Researcher: The target is an FlhC family transcriptional regulator from Burkholderiaceae.

Target sequence: MREIALAEHLIRLGARLQLLEAETHLSRDRLIKLYKEVKGVSPPRGMLPFSPDWFMNARPNIHSSLFHSIYRHVGAHIAANEERSTLRSLMKSYELYLETVTMHGEEPVLSFTRAWTLPRFFDSGVLTLNACACCGGRFIAHADAQQTGFVCGLCKTA

Starting binder: MFDFELSEKTYEELSEIAKIFRYMLVILKLRELRIDDTATEEEIEEFERFKKEFKEANKEFIKKFGKNDDDDDDDQ

Modeller: Every structure and binding outcome here comes from computation, with no measurement behind it.

Researcher: What happens with the binder substitutions F to L at position 4, L to F at position 14 and F to V at position 54?

Modeller: The variant ranks far worse than the starting design, which remains the incumbent. Binder F4 originally nestles among target V74, H77, I78, R88, S89 and K92. Binder L14 meets target I70 and L96, and binder F54 meets target C135 and L154. The variant cannot be placed reliably, so its contacts cannot tell us which substitution hurts.

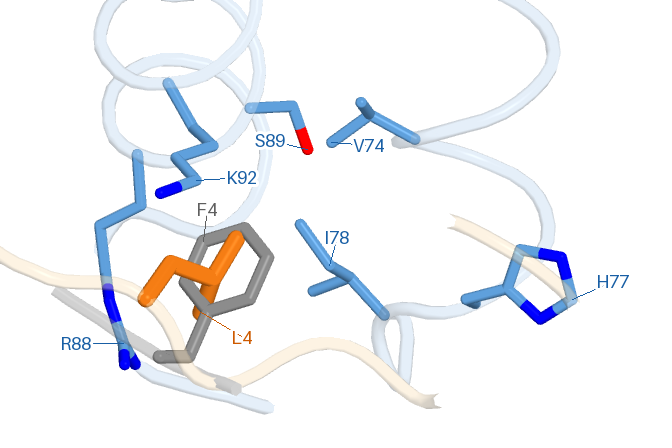
F to L at position 4, with the old side chain gray, the new one orange, and target V74, H77, I78, R88, S89 and K92 blue. Each close-up shows one of several predicted models, with close polar atoms joined by dashes; a bond that most other predictions lack is treated as absent in the text.

Researcher: And I to L at position 17?

Modeller: It ranks better and becomes the incumbent. This residue in the binder's first helix keeps touching target S69 but trades target H73 for I70, while binder L25 gains target H104. Leucine branches farther from the backbone than isoleucine, which may help it reach the hydrophobic I70.

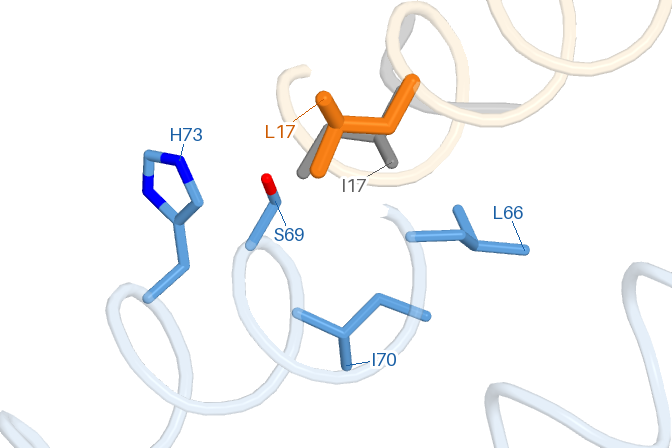
I to L at position 17, beside target L66, S69, I70 and H73.

Researcher: With L17 carried forward, what about T to A at position 10?

Modeller: That is predicted to bind worse. Binder T10, in the first helix, lies against target H73 and H77 and hydrogen-bonds to H77. Alanine has no hydroxyl and only grazes H77. The binder's opening loop also loses contacts, including D3's salt bridge to target K92, so threonine probably helps steady this end.

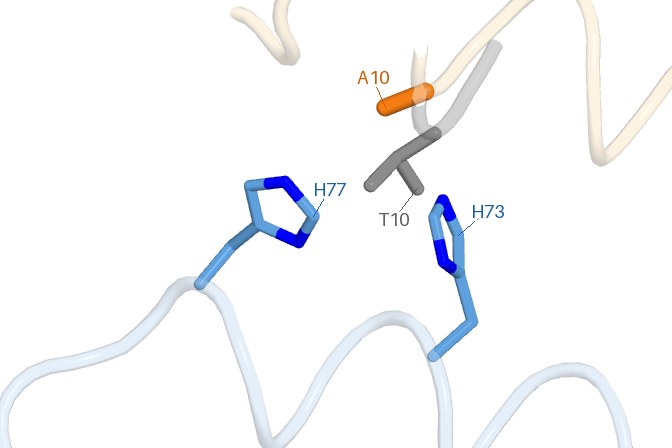
T to A at position 10, beside target H73 and H77.

Researcher: How about M to H at position 1, L to Q at position 14 and F to M at position 21?

Modeller: Together they rank far worse. In the incumbent, binder M1 touches target A5, binder L14 covers target I70 and L96, and binder F21 sits among target I62, H63, L66, V101 and H104. Making position 14 polar and removing the ring at 21 could both weaken hydrophobic packing, but there is no dependable pose to confirm it.

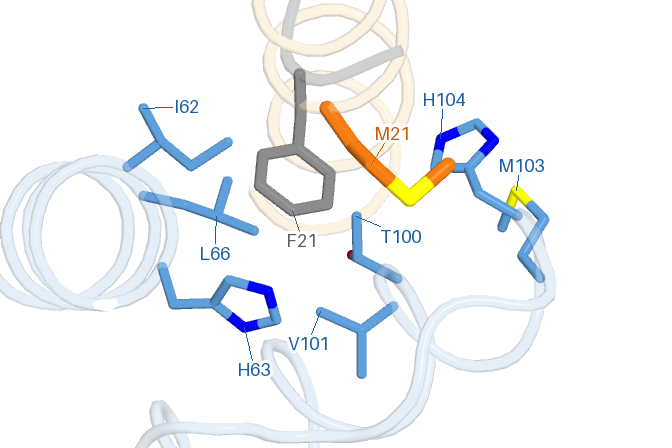
F to M at position 21, with the variant laid onto the earlier pose near target I62, H63, L66, V101 and H104.

Researcher: And L to M at position 6, L to T at position 17 and F to I at position 54?

Modeller: Predicted binding is far worse. The incumbent's L6 rests against target V74, H77 and K92, its L17 against target S69 and I70, and its F54 against target C135 and L154. Separate patches change at once and the new placement is uncertain, leaving the cause open.

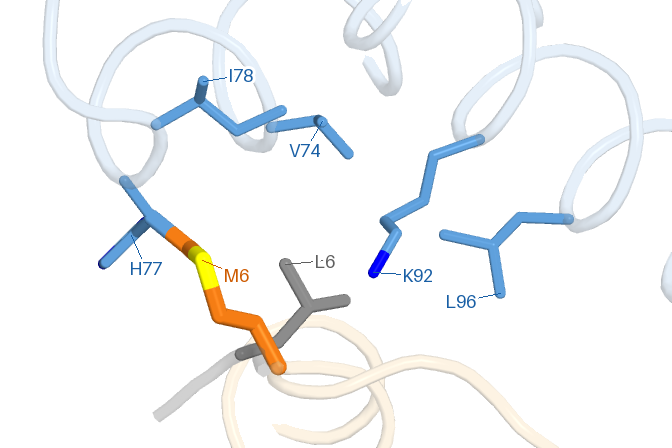
L to M at position 6, near target V74, H77, I78, K92 and L96.

Researcher: What of F to Y at position 4, L to F at position 14 and L to Y at position 28?

Modeller: This variant ranks worse. Binder Y4 keeps only target I78 and K92 from phenylalanine's many neighbours, and the opening loop loses its hydrogen bond to target R88 and salt bridge to target K92. Binder F14 and Y28 keep the leucines' partners. That casts suspicion on position 4 without isolating it.

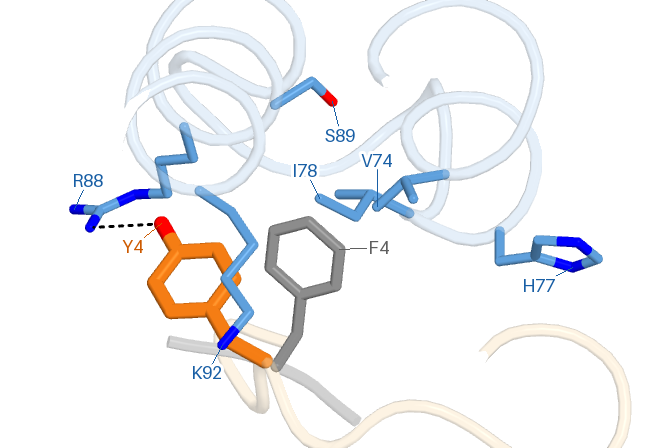
F to Y at position 4, among target V74, H77, I78, R88, S89 and K92.

Researcher: And F to W at position 4 alone?

Modeller: It is predicted to bind worse. Tryptophan leaves phenylalanine's site for target L96, and the backbone hydrogen bond to target K92 disappears. Binder L6 also loses target V74. The double ring may be too bulky for the original site, displacing the loop.

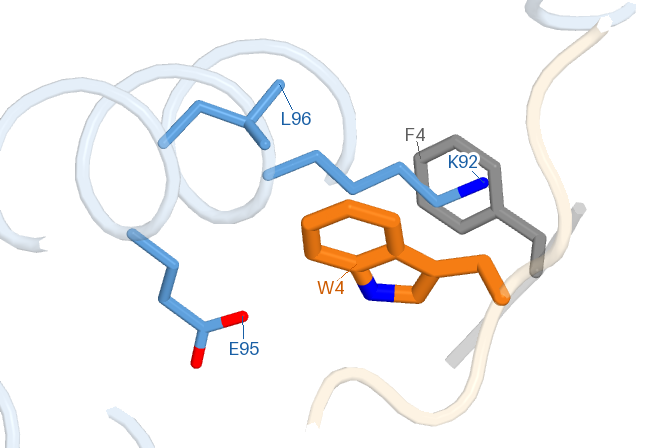
F to W at position 4, with the old binder laid onto the new pose near target K92, E95 and L96.

Researcher: What does E to D at position 32 do?

Modeller: The ranking is about the same, so the incumbent stays. Binder E32, in the first helix, forms a salt bridge with target R59, which the shorter aspartate hardly reaches. Binder R31 also loses hydrogen bonds to the target backbone. These links appear dispensable here.

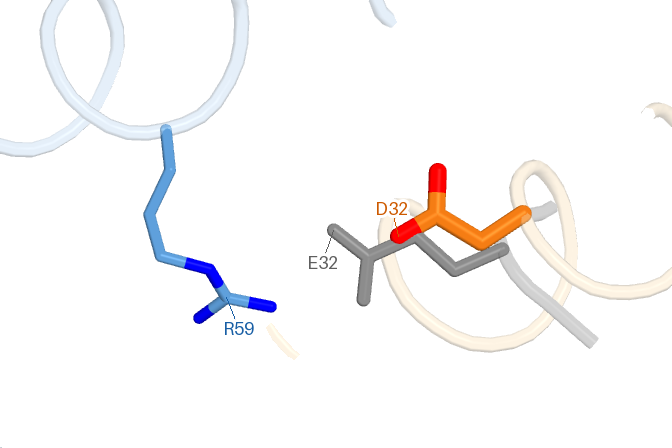
E to D at position 32, beside target R59.

Researcher: How about D to Q at position 3, L to F at position 6 and L to F at position 17?

Modeller: That combination ranks far worse. Glutamine removes the charge that pairs binder D3 with target K92, while rings replace the leucines facing target V74 and I70. Lost attraction and crowding are both plausible, but the model finds no trustworthy arrangement to distinguish them.

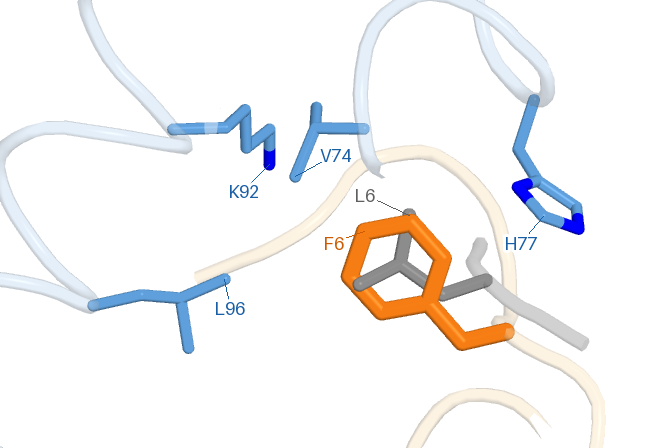
L to F at position 6, near target V74, H77, K92 and L96.

Researcher: And I to K at position 27, L to E at position 28 and E to Q at position 32?

Modeller: The variant is predicted to bind far worse. Binder K27 keeps target L154 and adds C155. At binder position 28, glutamate retains target I62 and L154 but loses A58 and R59. Binder Q32 loses the salt bridge. Since aspartate gives up that bridge without apparent cost, placing charges against the hydrophobic target L154 seems the likelier problem.

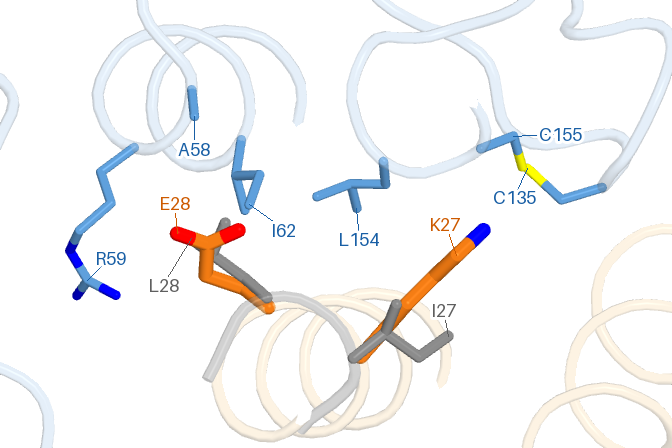
L to E at position 28 and I to K at position 27, near target A58, R59, I62, L154 and C155.

Researcher: What about N to K at position 58?

Modeller: On its own it ranks far worse. Binder N58, in the second helix, hydrogen-bonds to the backbone of target C135 and lies against G136 and G137. Lysine keeps only a contact with C135, and the first helix loses contacts too. A short amide probably suits this exposed backbone better than a long, charged chain.

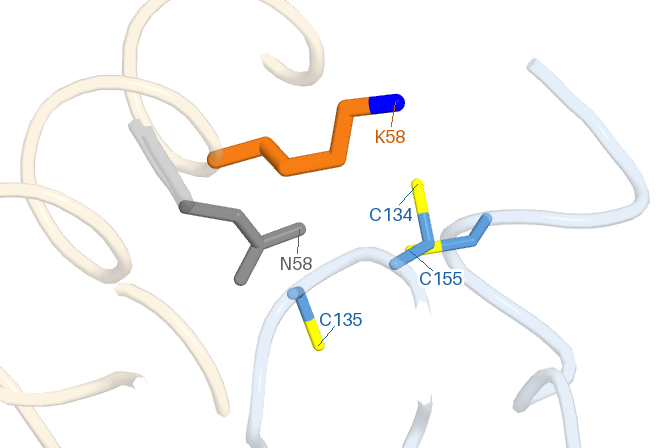
N to K at position 58, with the old binder laid onto the new pose near target C134, C135 and C155.

Researcher: And F to W at position 4, E to Y at position 32 and N to L at position 58?

Modeller: The ranking is far worse. No reliable pose emerges, but tyrosine cannot form the salt bridge to target R59, and leucine's side chain cannot hydrogen-bond to target C135. Tryptophan is already unfavourable alone, so several costs may combine.

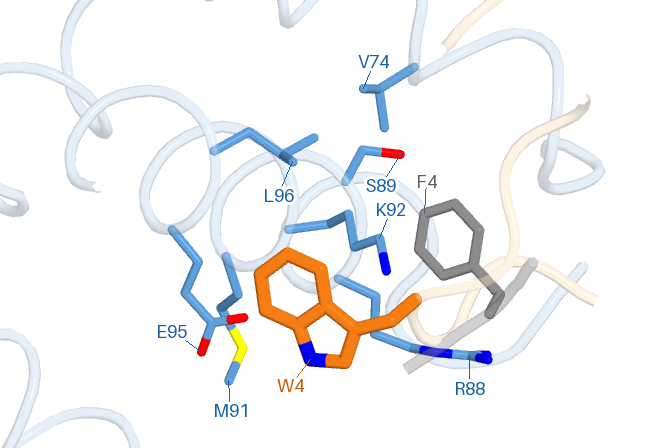
F to W at position 4, with the variant laid onto the earlier pose near target V74, R88, K92 and L96.

Researcher: What happens with R to K at position 22?

Modeller: Predicted binding is essentially unchanged, and the incumbent keeps arginine. Either side chain reaches from the first helix to target H104, suggesting that this contact does not need arginine's particular head group.

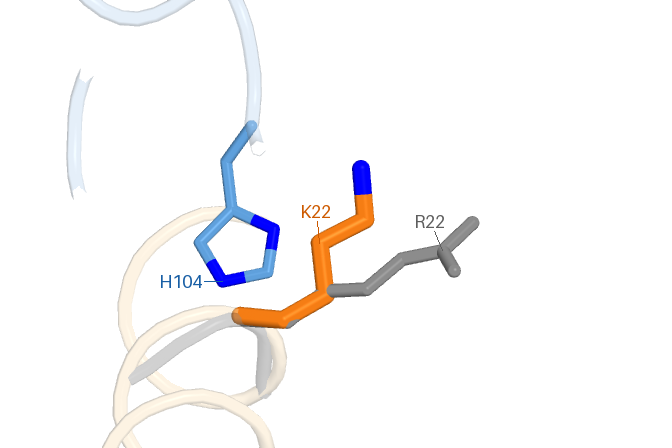
R to K at position 22, beside target H104.

Researcher: And K to M at position 55?

Modeller: It ranks far worse. Binder K55, in the second helix, rests on target C135, whereas methionine only brushes target C134. The first helix also loses contacts with target H104 and a hydrogen bond to target L154. The binder may shift more broadly, since the local change hardly explains so large a drop.

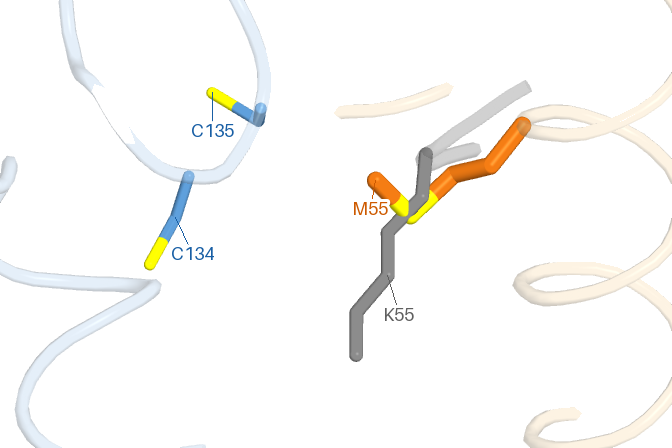
K to M at position 55, with the old binder laid onto the new pose near target C134 and C135.

Researcher: How about F to Q at position 2, L to W at position 6 and L to Y at position 28?

Modeller: These are predicted to bind far worse. Binder Q2 loses phenylalanine's contact with target L6 and its backbone hydrogen bond to target R88. Binder W6 keeps target V74 and K92 but loses H77, and binder F4 loses several partners. With binder Y28 retaining leucine's neighbours, a disturbed opening loop is the likelier cause.

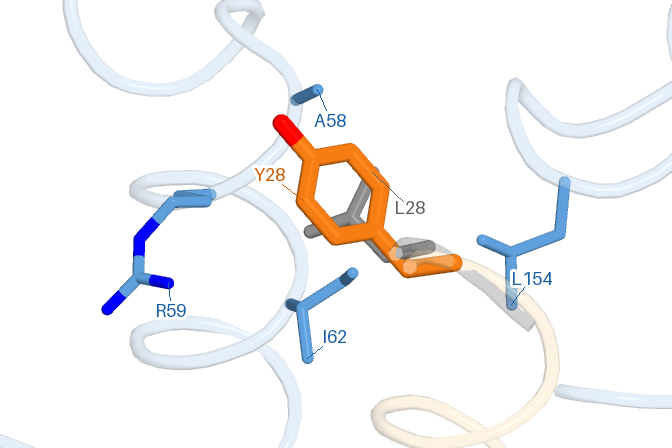
L to Y at position 28, among target A58, R59, I62 and L154.

Researcher: What does S to A at position 7 do?

Modeller: The variant ranks far worse. Binder S7, just before the first helix, makes both side-chain and backbone hydrogen bonds with target H77. Alanine holds no stable contact, and binder F2 and F4 lose contacts as well. The hydroxyl may help organise the junction between loop and helix.

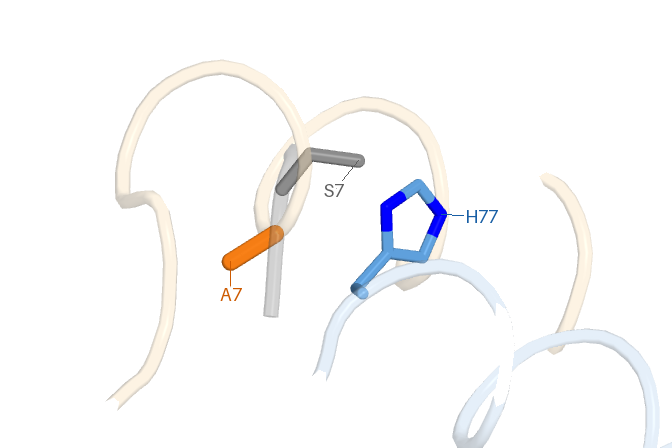
S to A at position 7, beside target H77.

Researcher: And F to I at position 4, E to G at position 13 and F to Y at position 61?

Modeller: This ranks better, and all three substitutions enter the incumbent. Binder I4 keeps only target R88 and K92, while binder F2 gains target H9. Binder G13 gives up glutamate's hydrogen bond to target H73. From the second helix, however, binder Y61 now lies against H73 and hydrogen-bonds to it, where phenylalanine merely skims it, and binder F65 joins in. Handing H73 to the second helix may explain the gain, though no substitution is isolated.

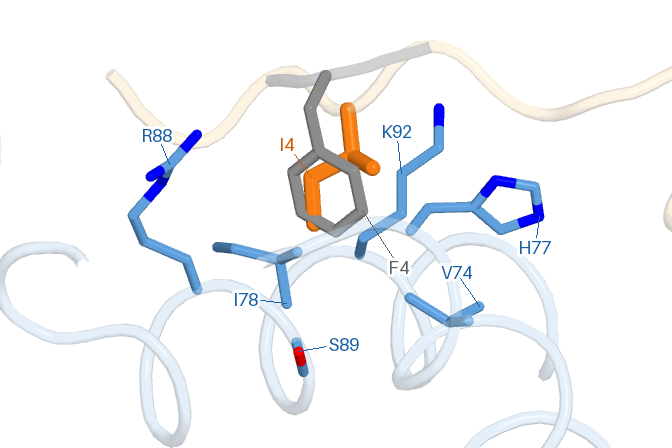
F to I at position 4, near target V74, H77, I78, R88, S89 and K92.

Researcher: From there, what about M to D at position 1, F to Q at position 2 and L to Y at position 6?

Modeller: Predicted binding is worse, so the incumbent stands. Binder M1 touches target R2 and L6, and binder F2 touches target H9 and M91. Neither polar replacement holds a lasting contact. Binder Y6 keeps leucine's partners, but binder I4 loses its own. The loop's tip may need hydrophobic side chains to stay attached.

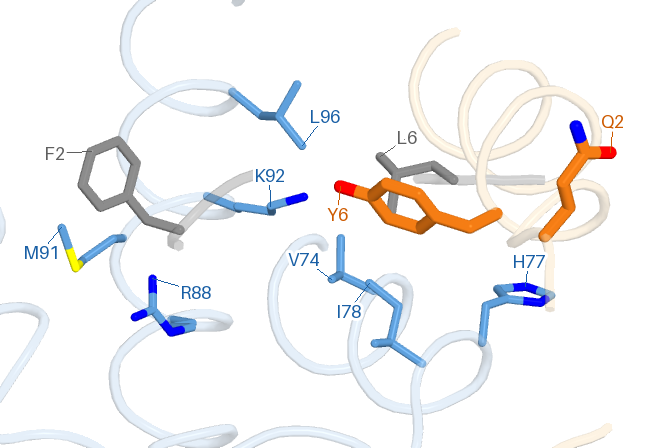
L to Y at position 6 and F to Q at position 2, near target V74, H77, R88, M91 and K92.

Researcher: Which design ranks best overall?

Modeller: The one carrying F to I at position 4, E to G at position 13, I to L at position 17 and F to Y at position 61. It ranks far better than the start, with a confidently predicted interface.

Final binder: MFDIELSEKTYEGLSELAKIFRYMLVILKLRELRIDDTATEEEIEEFERFKKEFKEANKEYIKKFGKNDDDDDDDQ

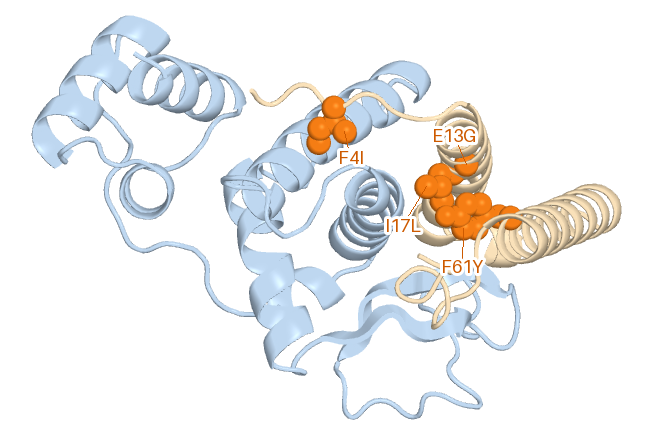
The final complex, with the target pale blue, the binder pale orange and side chains that differ from the start as orange spheres.

Researcher: What does this target want from a binder?

Modeller: The predictions favor a hydrophobic face, with binder L14, L17, F21, M24, I27, L28 and F54 covering the target from L96 and I70 through I62 to L154. Single substitutions support leucine over isoleucine at 17 and favor keeping binder S7 and T10 near target H77, and binder K55 and N58 beside target C135. Combined substitutions suggest, less firmly, nonpolar residues at binder positions 1, 2 and 4, and binder Y61 with G13 around target H73. Binder positions 22 and 32 tolerate conservative changes.

The predictions disfavor tryptophan at binder position 4, alanine at 7 or 10, methionine at 55 and lysine at 58, and probably charges at 27 and 28, where the binder meets target L154.